Researcher: The target is a DUF4258 domain-containing protein from a Candidatus Woesearchaeota archaeon.

Target sequence: MGDIYFEGKQIVIKVHAIKRARQRNIAFPDHVFTVLKTGKVYRFGKQGIKFISRSKRGSIICVGEDLGQVIIIKTIERGN

Starting nanobody, numbered sequentially along the chain: QVQLQESGGGLVQAGGSLRLSCAASGRTDDIYAMGWFRQAPGKEREFVATIRWSDGSTYYTDSVKGRFTISRDNAKNTVYLQMNSLKPDDTAVYYCAASNVVGPPRLYPPTVDYWGQGTQVTVSS

A model of the two together, with the target as the first chain:
């Protein structure tokens, strides 16, 4: 699995987020990395960040926190 | 639910060597990286070295490259830090760290899920 960056910050992903993504038939690493590389980025709250990719099957959302030097993805979910 | 136990610290003369060990116990199946941080008096805890569980890749802070080697024994859920050519500036409490994050081998304190209690390393001149 290769490294992935956003705005010069490394992205790390909680193991439980990956496990839940697989339970929801979201391919890891390939589909998740596509969302992180090409998805639309939204910031929220104090340090919240989400990456959203939309397709015919709905959206895939990676939600996490921008901790300054690193971005941690805590949740990966399907949207509508 | 993961406990980390460091050992191997002590007093050593400059130029000497020391080997630290950290044994992980409890629910260790989600650990994806382990490593070492250190903290000198009056300073913030700083990253030293990490080893990624998935592929064994390692990463070191610049001040220890070529002198320190991190390794693992998967059969015992144990990581080691071999410290050679020790300098007085290496004096610190060394903490074992474990993380349940997948990503690059470098660890950051906010991404560490478990910390050990620390073991003192003192390098005399």
């Amino acid at each position: 699995m290769g490294d992935i960056y956003f705005e010069g910050k490394q992205i790390v992903i909680k193991v439980h987020a990956i496990k839940r993504a697989r339970q929801r038939n979201i391919a890891f690493p390939d589909h998740v990395f596509t969302v992180l590389k090409t998805g639309k980025v939204y910031r929220f709250g104090k340090q919240g960040i989400k990456f959203i990719s939309r397709s015919k099957r709905g959206s895939i959302i990676c939600v996490g926190e921008d901790l300054g030097q690193v971005i941690i993805i805590k949740t990966i979910e399907r949207g509508n | 639910q993961v406990q980390l136990q460091e050992s191997g610290g002590g007093l050593v003369q400059a130029g000497g060597s020391l080997r630290l060990s950290c044994a992980a116990s409890g629910r260790t199946d989600d650990i994806y990286a382990m490593g070492w941080f250190r903290q000198a008096p009056g300073k913030e805890r700083e990253f030293v070295a990490t080893i990624r569980w998935s592929d064994g890749s390692t990463y070191y802070t610049d001040s220890v490259k070529g002198r320190f080697t991190i390794s693992r024994d998967n059969a015992k859920n144990t990581v080691y830090l071999q410290m050679n050519s020790l300098k007085p500036d290496d004096t610190a409490v060394y903490y074992c760290a474990a993380s349940n994050v997948v990503g690059p081998p470098r660890l950051y304190p906010p991404t560490v899920d478990y910390w050990g209690q620390g073991t003192q390393v003192t390098v005399s001149s």

Every structure here, and every gain, loss or tie, is computed rather than measured.

What happens when the nanobody receives Y32N in CDR1 and G103N in CDR3?

Modeller: The modelled interface deteriorates sharply, and both replacements are dropped. Originally, Y32 grazes the target's V15, and G103 its M1 and V12. The mutant cannot be placed reliably on the target, so there are no new contacts to interpret. Losing an aromatic ring or a flexible glycine could disturb the loops, but the two effects cannot be separated.

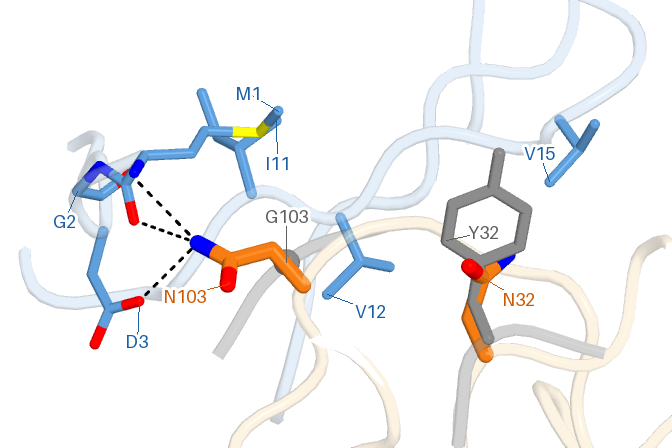
Binder replacements G103N and Y32N near target M1, V12 and V15, with old side chains gray, new ones orange and target residues blue. Throughout, dashed lines are the polar contacts of just the one model drawn; the text goes by what most predictions agree on, which may be fewer bonds.

Researcher: What about L107T with P110L, both in CDR3?

Modeller: Computed binding goes up, and this pair becomes the best design so far. L107 has no lasting contact, whereas the smaller, branched T107 nestles against the target's Q10, V12 and V70. P110 only brushes target L67, but L110 rests against Q69 and V70, taking over from the binder's Y108.

Elsewhere, binder R106 gains a hydrogen bond to target Y5, D29 a salt bridge to K19, and V102 a contact with V15. The loop seems to fit the exposed valines better, though the credit belongs to the pair.

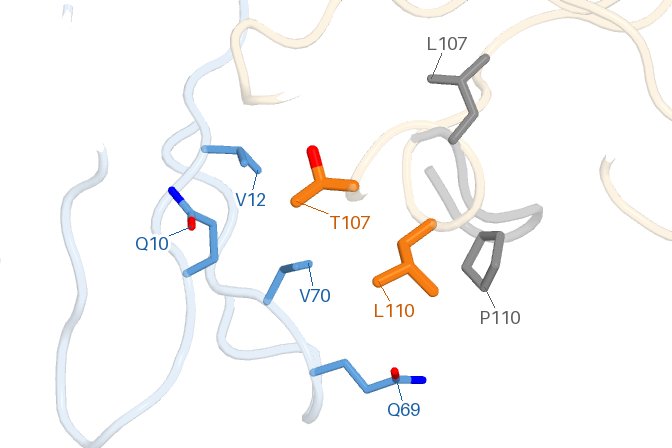
Binder replacements P110L and L107T by target Q10, V12, Q69 and V70, with the old binder laid onto the new pose.

Researcher: And Y108F, in the same loop?

Modeller: It scores above the best design so far and is carried forward. In this background, neither ring at 108 engages the target consistently, though binder V101 gains contact with target I72. Removing the hydroxyl may help the loop settle, but the direct contacts do not explain the gain.

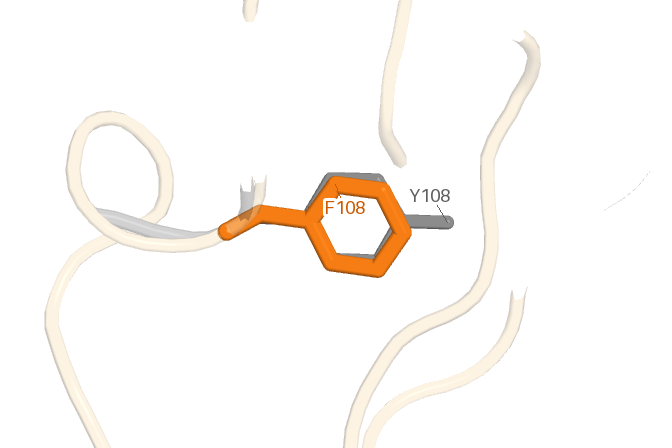
Binder replacement Y108F, with no target residue close enough to be drawn.

Researcher: How does D29Q in CDR1 fare with N100K in CDR3?

Modeller: Predicted binding is essentially unchanged, so neither is kept. Neutral Q29 gives up the aspartate's salt bridge to target K19. K100 retains the hydrogen bond that N100 makes to target V15, which joins backbone to backbone and needs no particular side chain. The salt bridge from 29 looks dispensable, unless the lysine compensates.

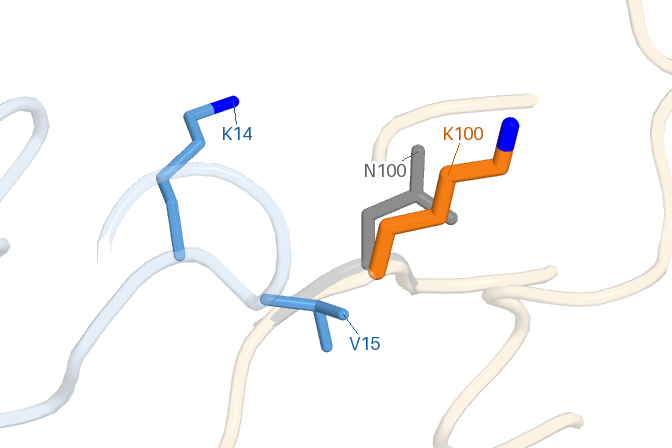
Binder replacement N100K beside target K14 and V15.

Researcher: What does P109S do in CDR3?

Modeller: The mutant scores level with the best design so far, and proline stays. Neither residue has a persistent contact with the target. Proline restricts the backbone more than serine does, but that restraint seems to matter little here.

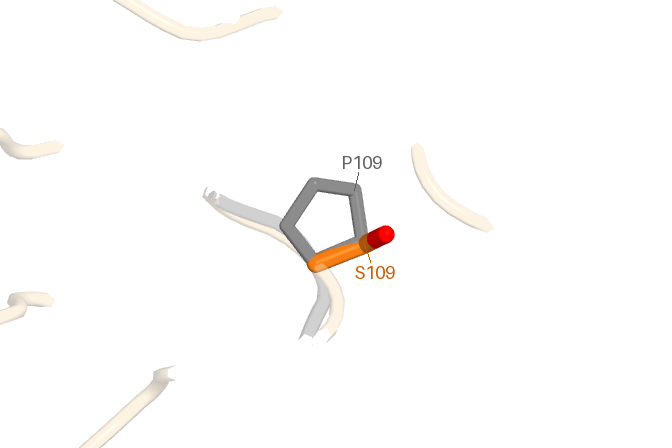
Binder replacement P109S, with no target residue within drawing range.

Researcher: Suppose CDR1 takes D29S and Y32K together.

Modeller: That is expected to reduce affinity, and it is set aside. S29 loses the salt bridge to target K19, while K32 lies more firmly against target V15 than tyrosine does. Since the D29Q mutant loses the same bridge without an overall cost, suspicion falls on position 32. Lysine there removes a ring and adds positive charge to a binder facing the target's lysines.

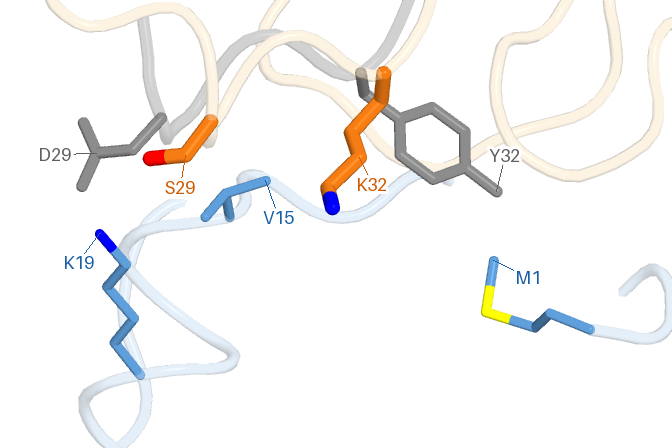
Binder replacements Y32K and D29S with target M1, V15 and K19.

Researcher: What is the effect of T107S in CDR3?

Modeller: Computed binding goes down, so threonine remains. T107 sits against the target's Q10 and V12, whereas serine merely skims V12, and binder V101 loses target I72. Both side chains carry a hydroxyl, which suggests that threonine's extra methyl group is what fills this spot.

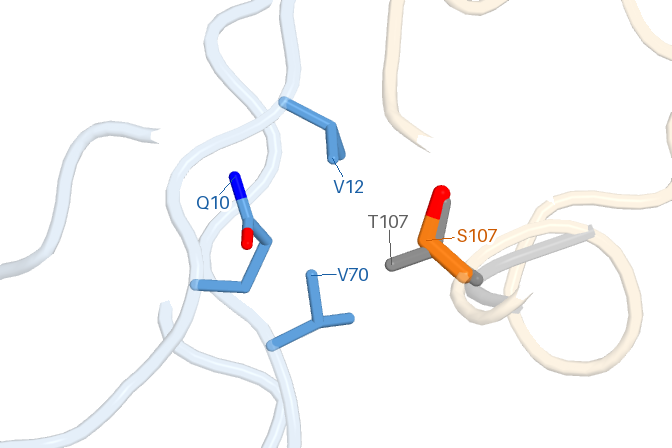
Binder replacement T107S next to target Q10, V12 and V70.

Researcher: How about V102I and D113S, both in CDR3?

Modeller: This mutant scores far below the best design so far and is discarded. I102 keeps valine's backbone hydrogen bond to target I13 and its contacts with M1 and I18, and adds V15. S113, however, cannot make the aspartate's salt bridge to target K14. Binder D30 also slips off V15, while D29 gains a backbone hydrogen bond to target K19 and V101 a contact with I13. The missing charge pair is a plausible cause, although the bulkier isoleucine could contribute.

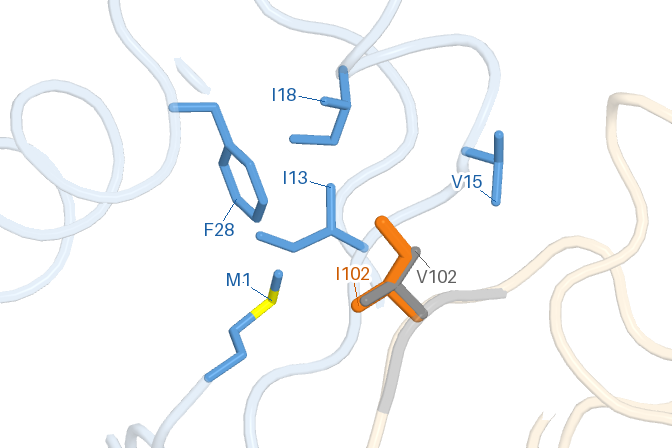
Binder replacement V102I among target M1, I13, V15, I18 and F28.

Researcher: What comes of D29E with Y32L in CDR1?

Modeller: Predicted affinity falls steeply, and neither is adopted. E29 keeps the negative charge but not the salt bridge to target K19, and binder R27 now lies near that lysine, where like charges repel. L32 makes fuller contact with target V15 than tyrosine does. Binder N100 gains contact with V15 and a hydrogen bond to K14, while V101 loses I72. These shifts suggest that the loops rearrange unfavorably.

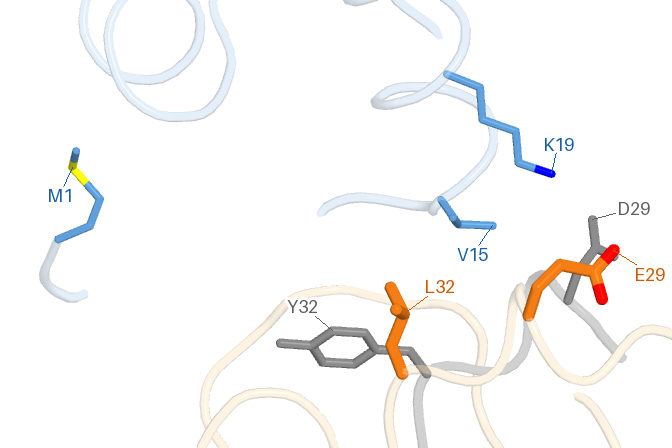
Binder replacements Y32L and D29E near target M1, V15 and K19.

Researcher: And the CDR3 pair N100I and L110Q?

Modeller: The modelled interface deteriorates badly, so the pair is left behind. Beforehand, N100 hydrogen-bonds through its backbone to target V15, and L110 leans on Q69 and V70. The mutant has no trustworthy bound arrangement. Branched isoleucine might strain the backbone, and polar glutamine might suit V70 poorly, but neither idea is isolated here.

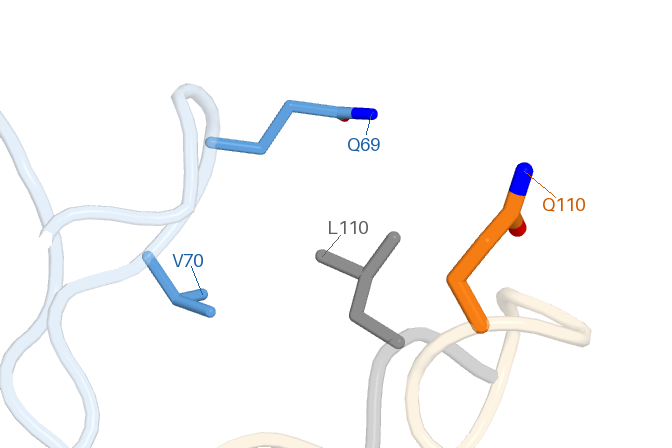
Binder replacement L110Q by target Q69 and V70, with the mutant laid onto the earlier design's pose.

Researcher: What does L110M do by itself?

Modeller: Computed binding holds about steady, and leucine is retained. Methionine covers the same target residues, Q69 and V70. This loop patch appears to accept either a branched or an unbranched nonpolar side chain of about this size.

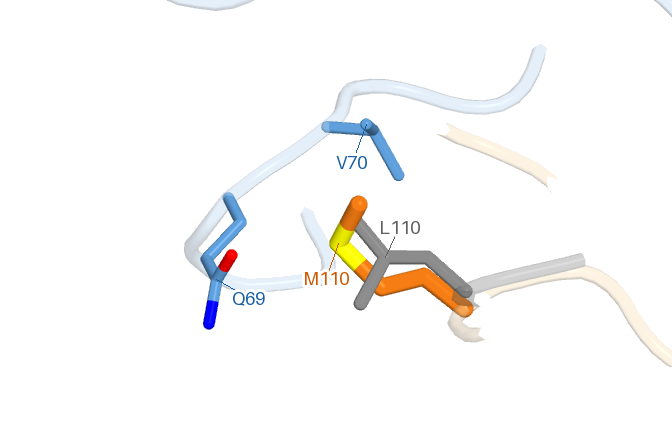
Binder replacement L110M beside target Q69 and V70.

Researcher: What about A33R in CDR1?

Modeller: The modelled interface improves, making this the best design so far. Neither alanine nor arginine keeps up any contact with the target, so the contacts leave the gain unexplained. An indirect effect on the nanobody's own loops is possible.

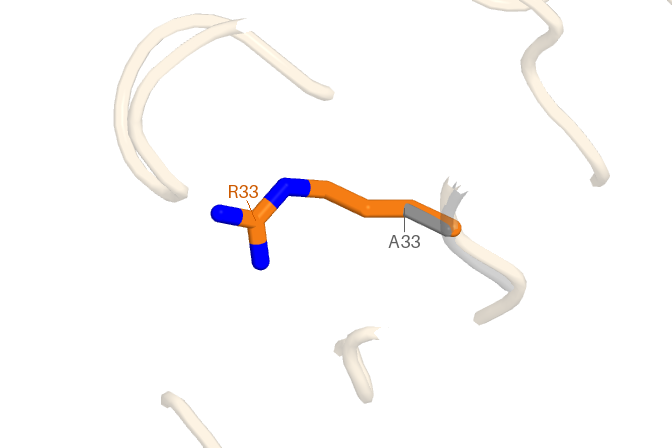
Binder replacement A33R, with no target residue near enough to be shown.

Researcher: How does L110G in CDR3 compare?

Modeller: It scores below the best design so far and is not taken up. Glycine has no side chain to reach target Q69 and V70, and those contacts vanish. Together with the methionine result, this suggests that the patch needs nonpolar bulk, though a looser backbone may also cost something.

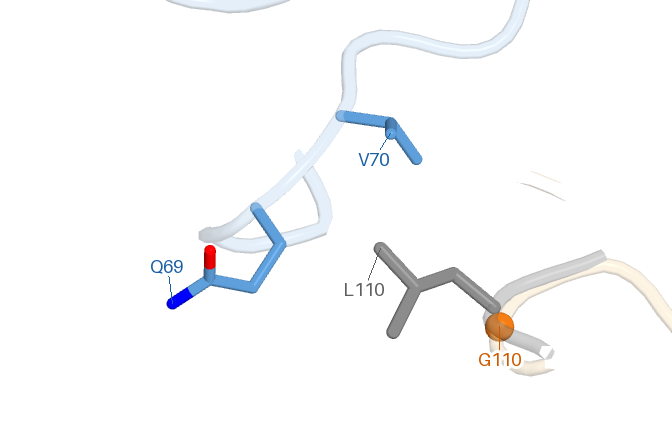
Binder replacement L110G with target Q69 and V70.

Researcher: What if CDR3 carries N100D and P104A?

Modeller: The combination is expected to reduce affinity, so N100 and P104 stay. D100 preserves the backbone bond to target V15 and adds both close contact and a salt bridge with K14. Binder Y32 also moves against V15. But where P104 presses on target Q10, alanine only grazes Q10 and D3, and binder R106 loses a salt bridge to D3. Proline may hold this stretch in shape, and the new charge pair does not rescue the mutant.

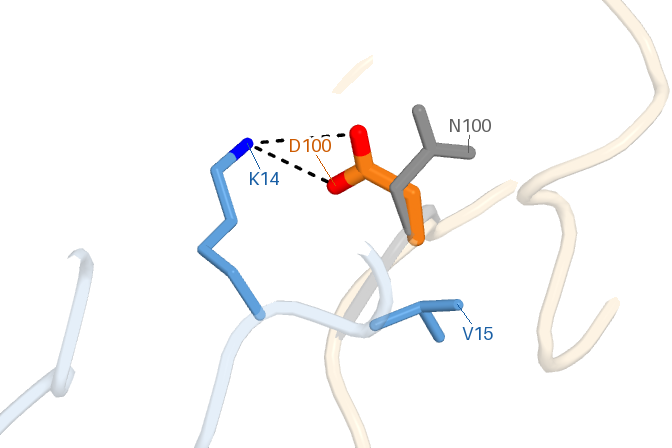
Binder replacement N100D next to target K14 and V15.

Researcher: And V102R, also in CDR3?

Modeller: There is no appreciable change in computed binding, and valine is kept. Arginine maintains the backbone hydrogen bond to target I13 and the contact with I18, and extends to F28. Binder Y32 gains contact with target V15. Arginine's hydrocarbon stem can probably stand in for valine, while the backbone provides the pairing with the target's strand.

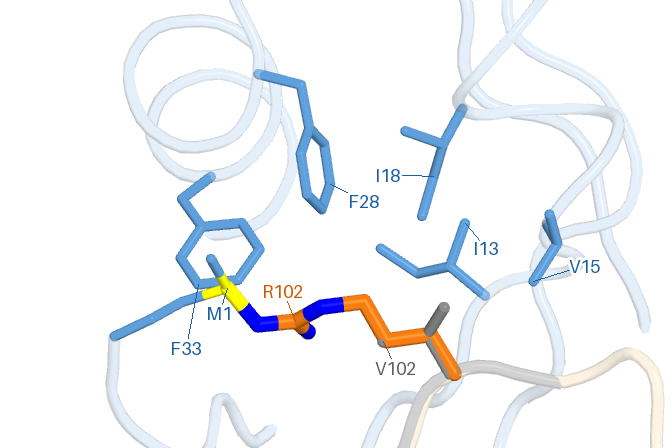
Binder replacement V102R among target M1, I13, V15, I18, F28 and F33.

Researcher: What happens with P104S and L110P in that loop?

Modeller: Computed binding goes down a long way, and both are rejected. S104 exchanges proline's contact with target Q10 for a glancing one with V12. P110 leaves Q69 and V70 and just brushes L67. Binder R106 loses its hydrogen bonds to target Y5 and Q10, and T107 loses V12, although D29 gains a salt bridge to K19. Removing one proline and introducing another probably reshapes this whole stretch.

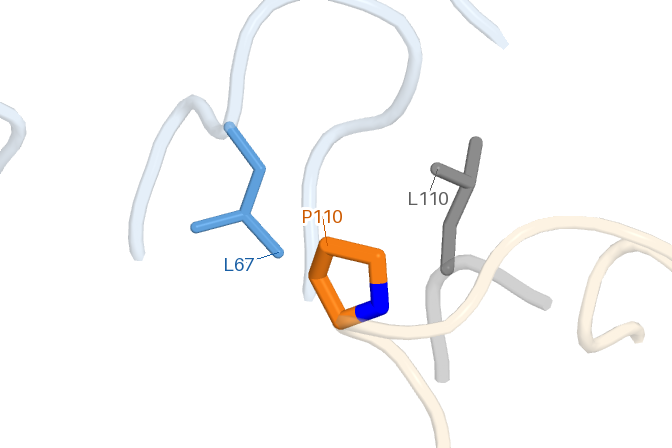
Binder replacement L110P near target L67, with the old binder laid onto the new pose.

Researcher: How do T107Q and L110Y fare together in CDR3?

Modeller: The modelled interface deteriorates, so T107 and L110 remain. Q107 keeps threonine's contacts with target Q10, V12 and V70, and adds a hydrogen bond to Q10. Y110 holds Q69 but loses V70. Binder V101 trades target I72 for K14, and V102 picks up V15. The larger side chains may fit this surface less well despite the extra bond, but either could be responsible.

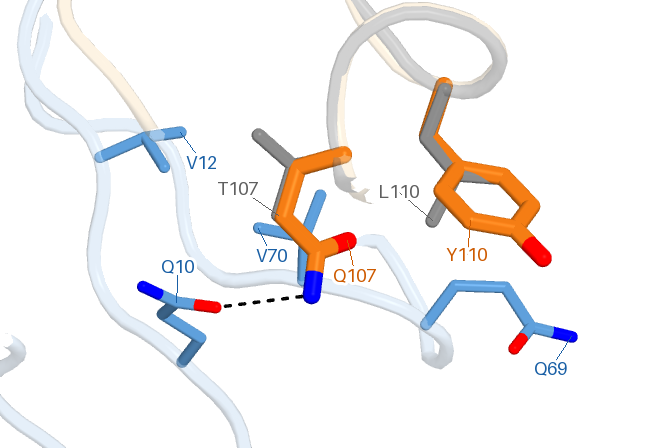
Binder replacements T107Q and L110Y by target Q10, V12, Q69 and V70.

Researcher: What about Y32L alone in CDR1?

Modeller: It is expected to reduce affinity greatly, and tyrosine stays. Leucine sits against target V15, which tyrosine only touches lightly. Yet binder V101 shifts from target I72 to K14, and R106 loses its salt bridge to D3. This single replacement shows that position 32 matters in the predictions, perhaps because its ring supports CDR3. That would also fit the losses in the asparagine, lysine and earlier leucine mutants.

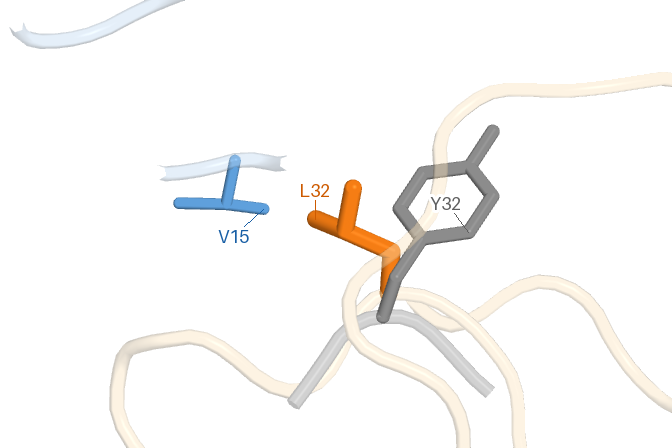
Binder replacement Y32L beside target V15.

Researcher: Which design is best overall?

Modeller: The one carrying A33R, L107T, Y108F and P110L, which scores far above the starting nanobody and has a confidently predicted interface.

Its sequence is: QVQLQESGGGLVQAGGSLRLSCAASGRTDDIYRMGWFRQAPGKEREFVATIRWSDGSTYYTDSVKGRFTISRDNAKNTVYLQMNSLKPDDTAVYYCAASNVVGPPRTFPLTVDYWGQGTQVTVSS

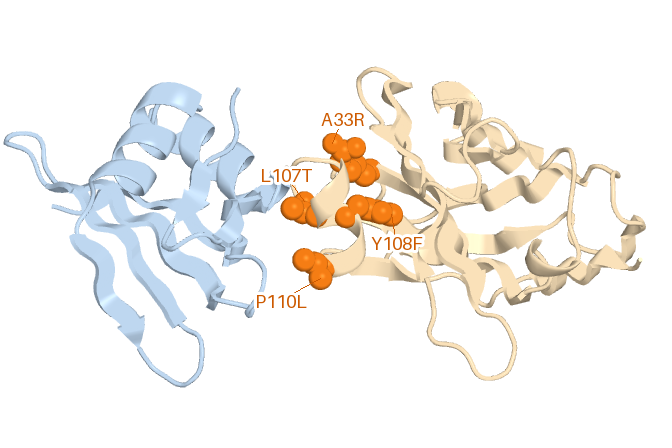
The whole final complex, with the target pale blue, the binder pale orange and side chains that differ from the start as orange spheres.

Researcher: What does this target want from a binder?

Modeller: The predictions favor an interface carried mainly by CDR3. The backbones of binder residues 100 and 102 bond to target V15 and I13, with some freedom in their side chains. Nonpolar V101 covers target V12 and I72, while V102 meets I18. Compact threonine at 107 suits Q10, V12 and V70, and leucine or methionine at 110 suits Q69 and V70.

Around that core, the favored design pairs binder D30 with target K19, D113 with K14, and R106 with D3, with R106 also hydrogen-bonding to Y5 and Q10. It keeps P104 against Q10, and benefits from F108 and R33, apparently indirectly.

The predictions argue against replacing Y32, shrinking 107 to serine or stripping the side chain from 110. Losing P104 or D113, or putting glutamine, proline or tyrosine at 110, also looks risky, though that evidence comes only from paired replacements. An added contact is no guarantee of better computed binding when the rest of the loop shifts with it.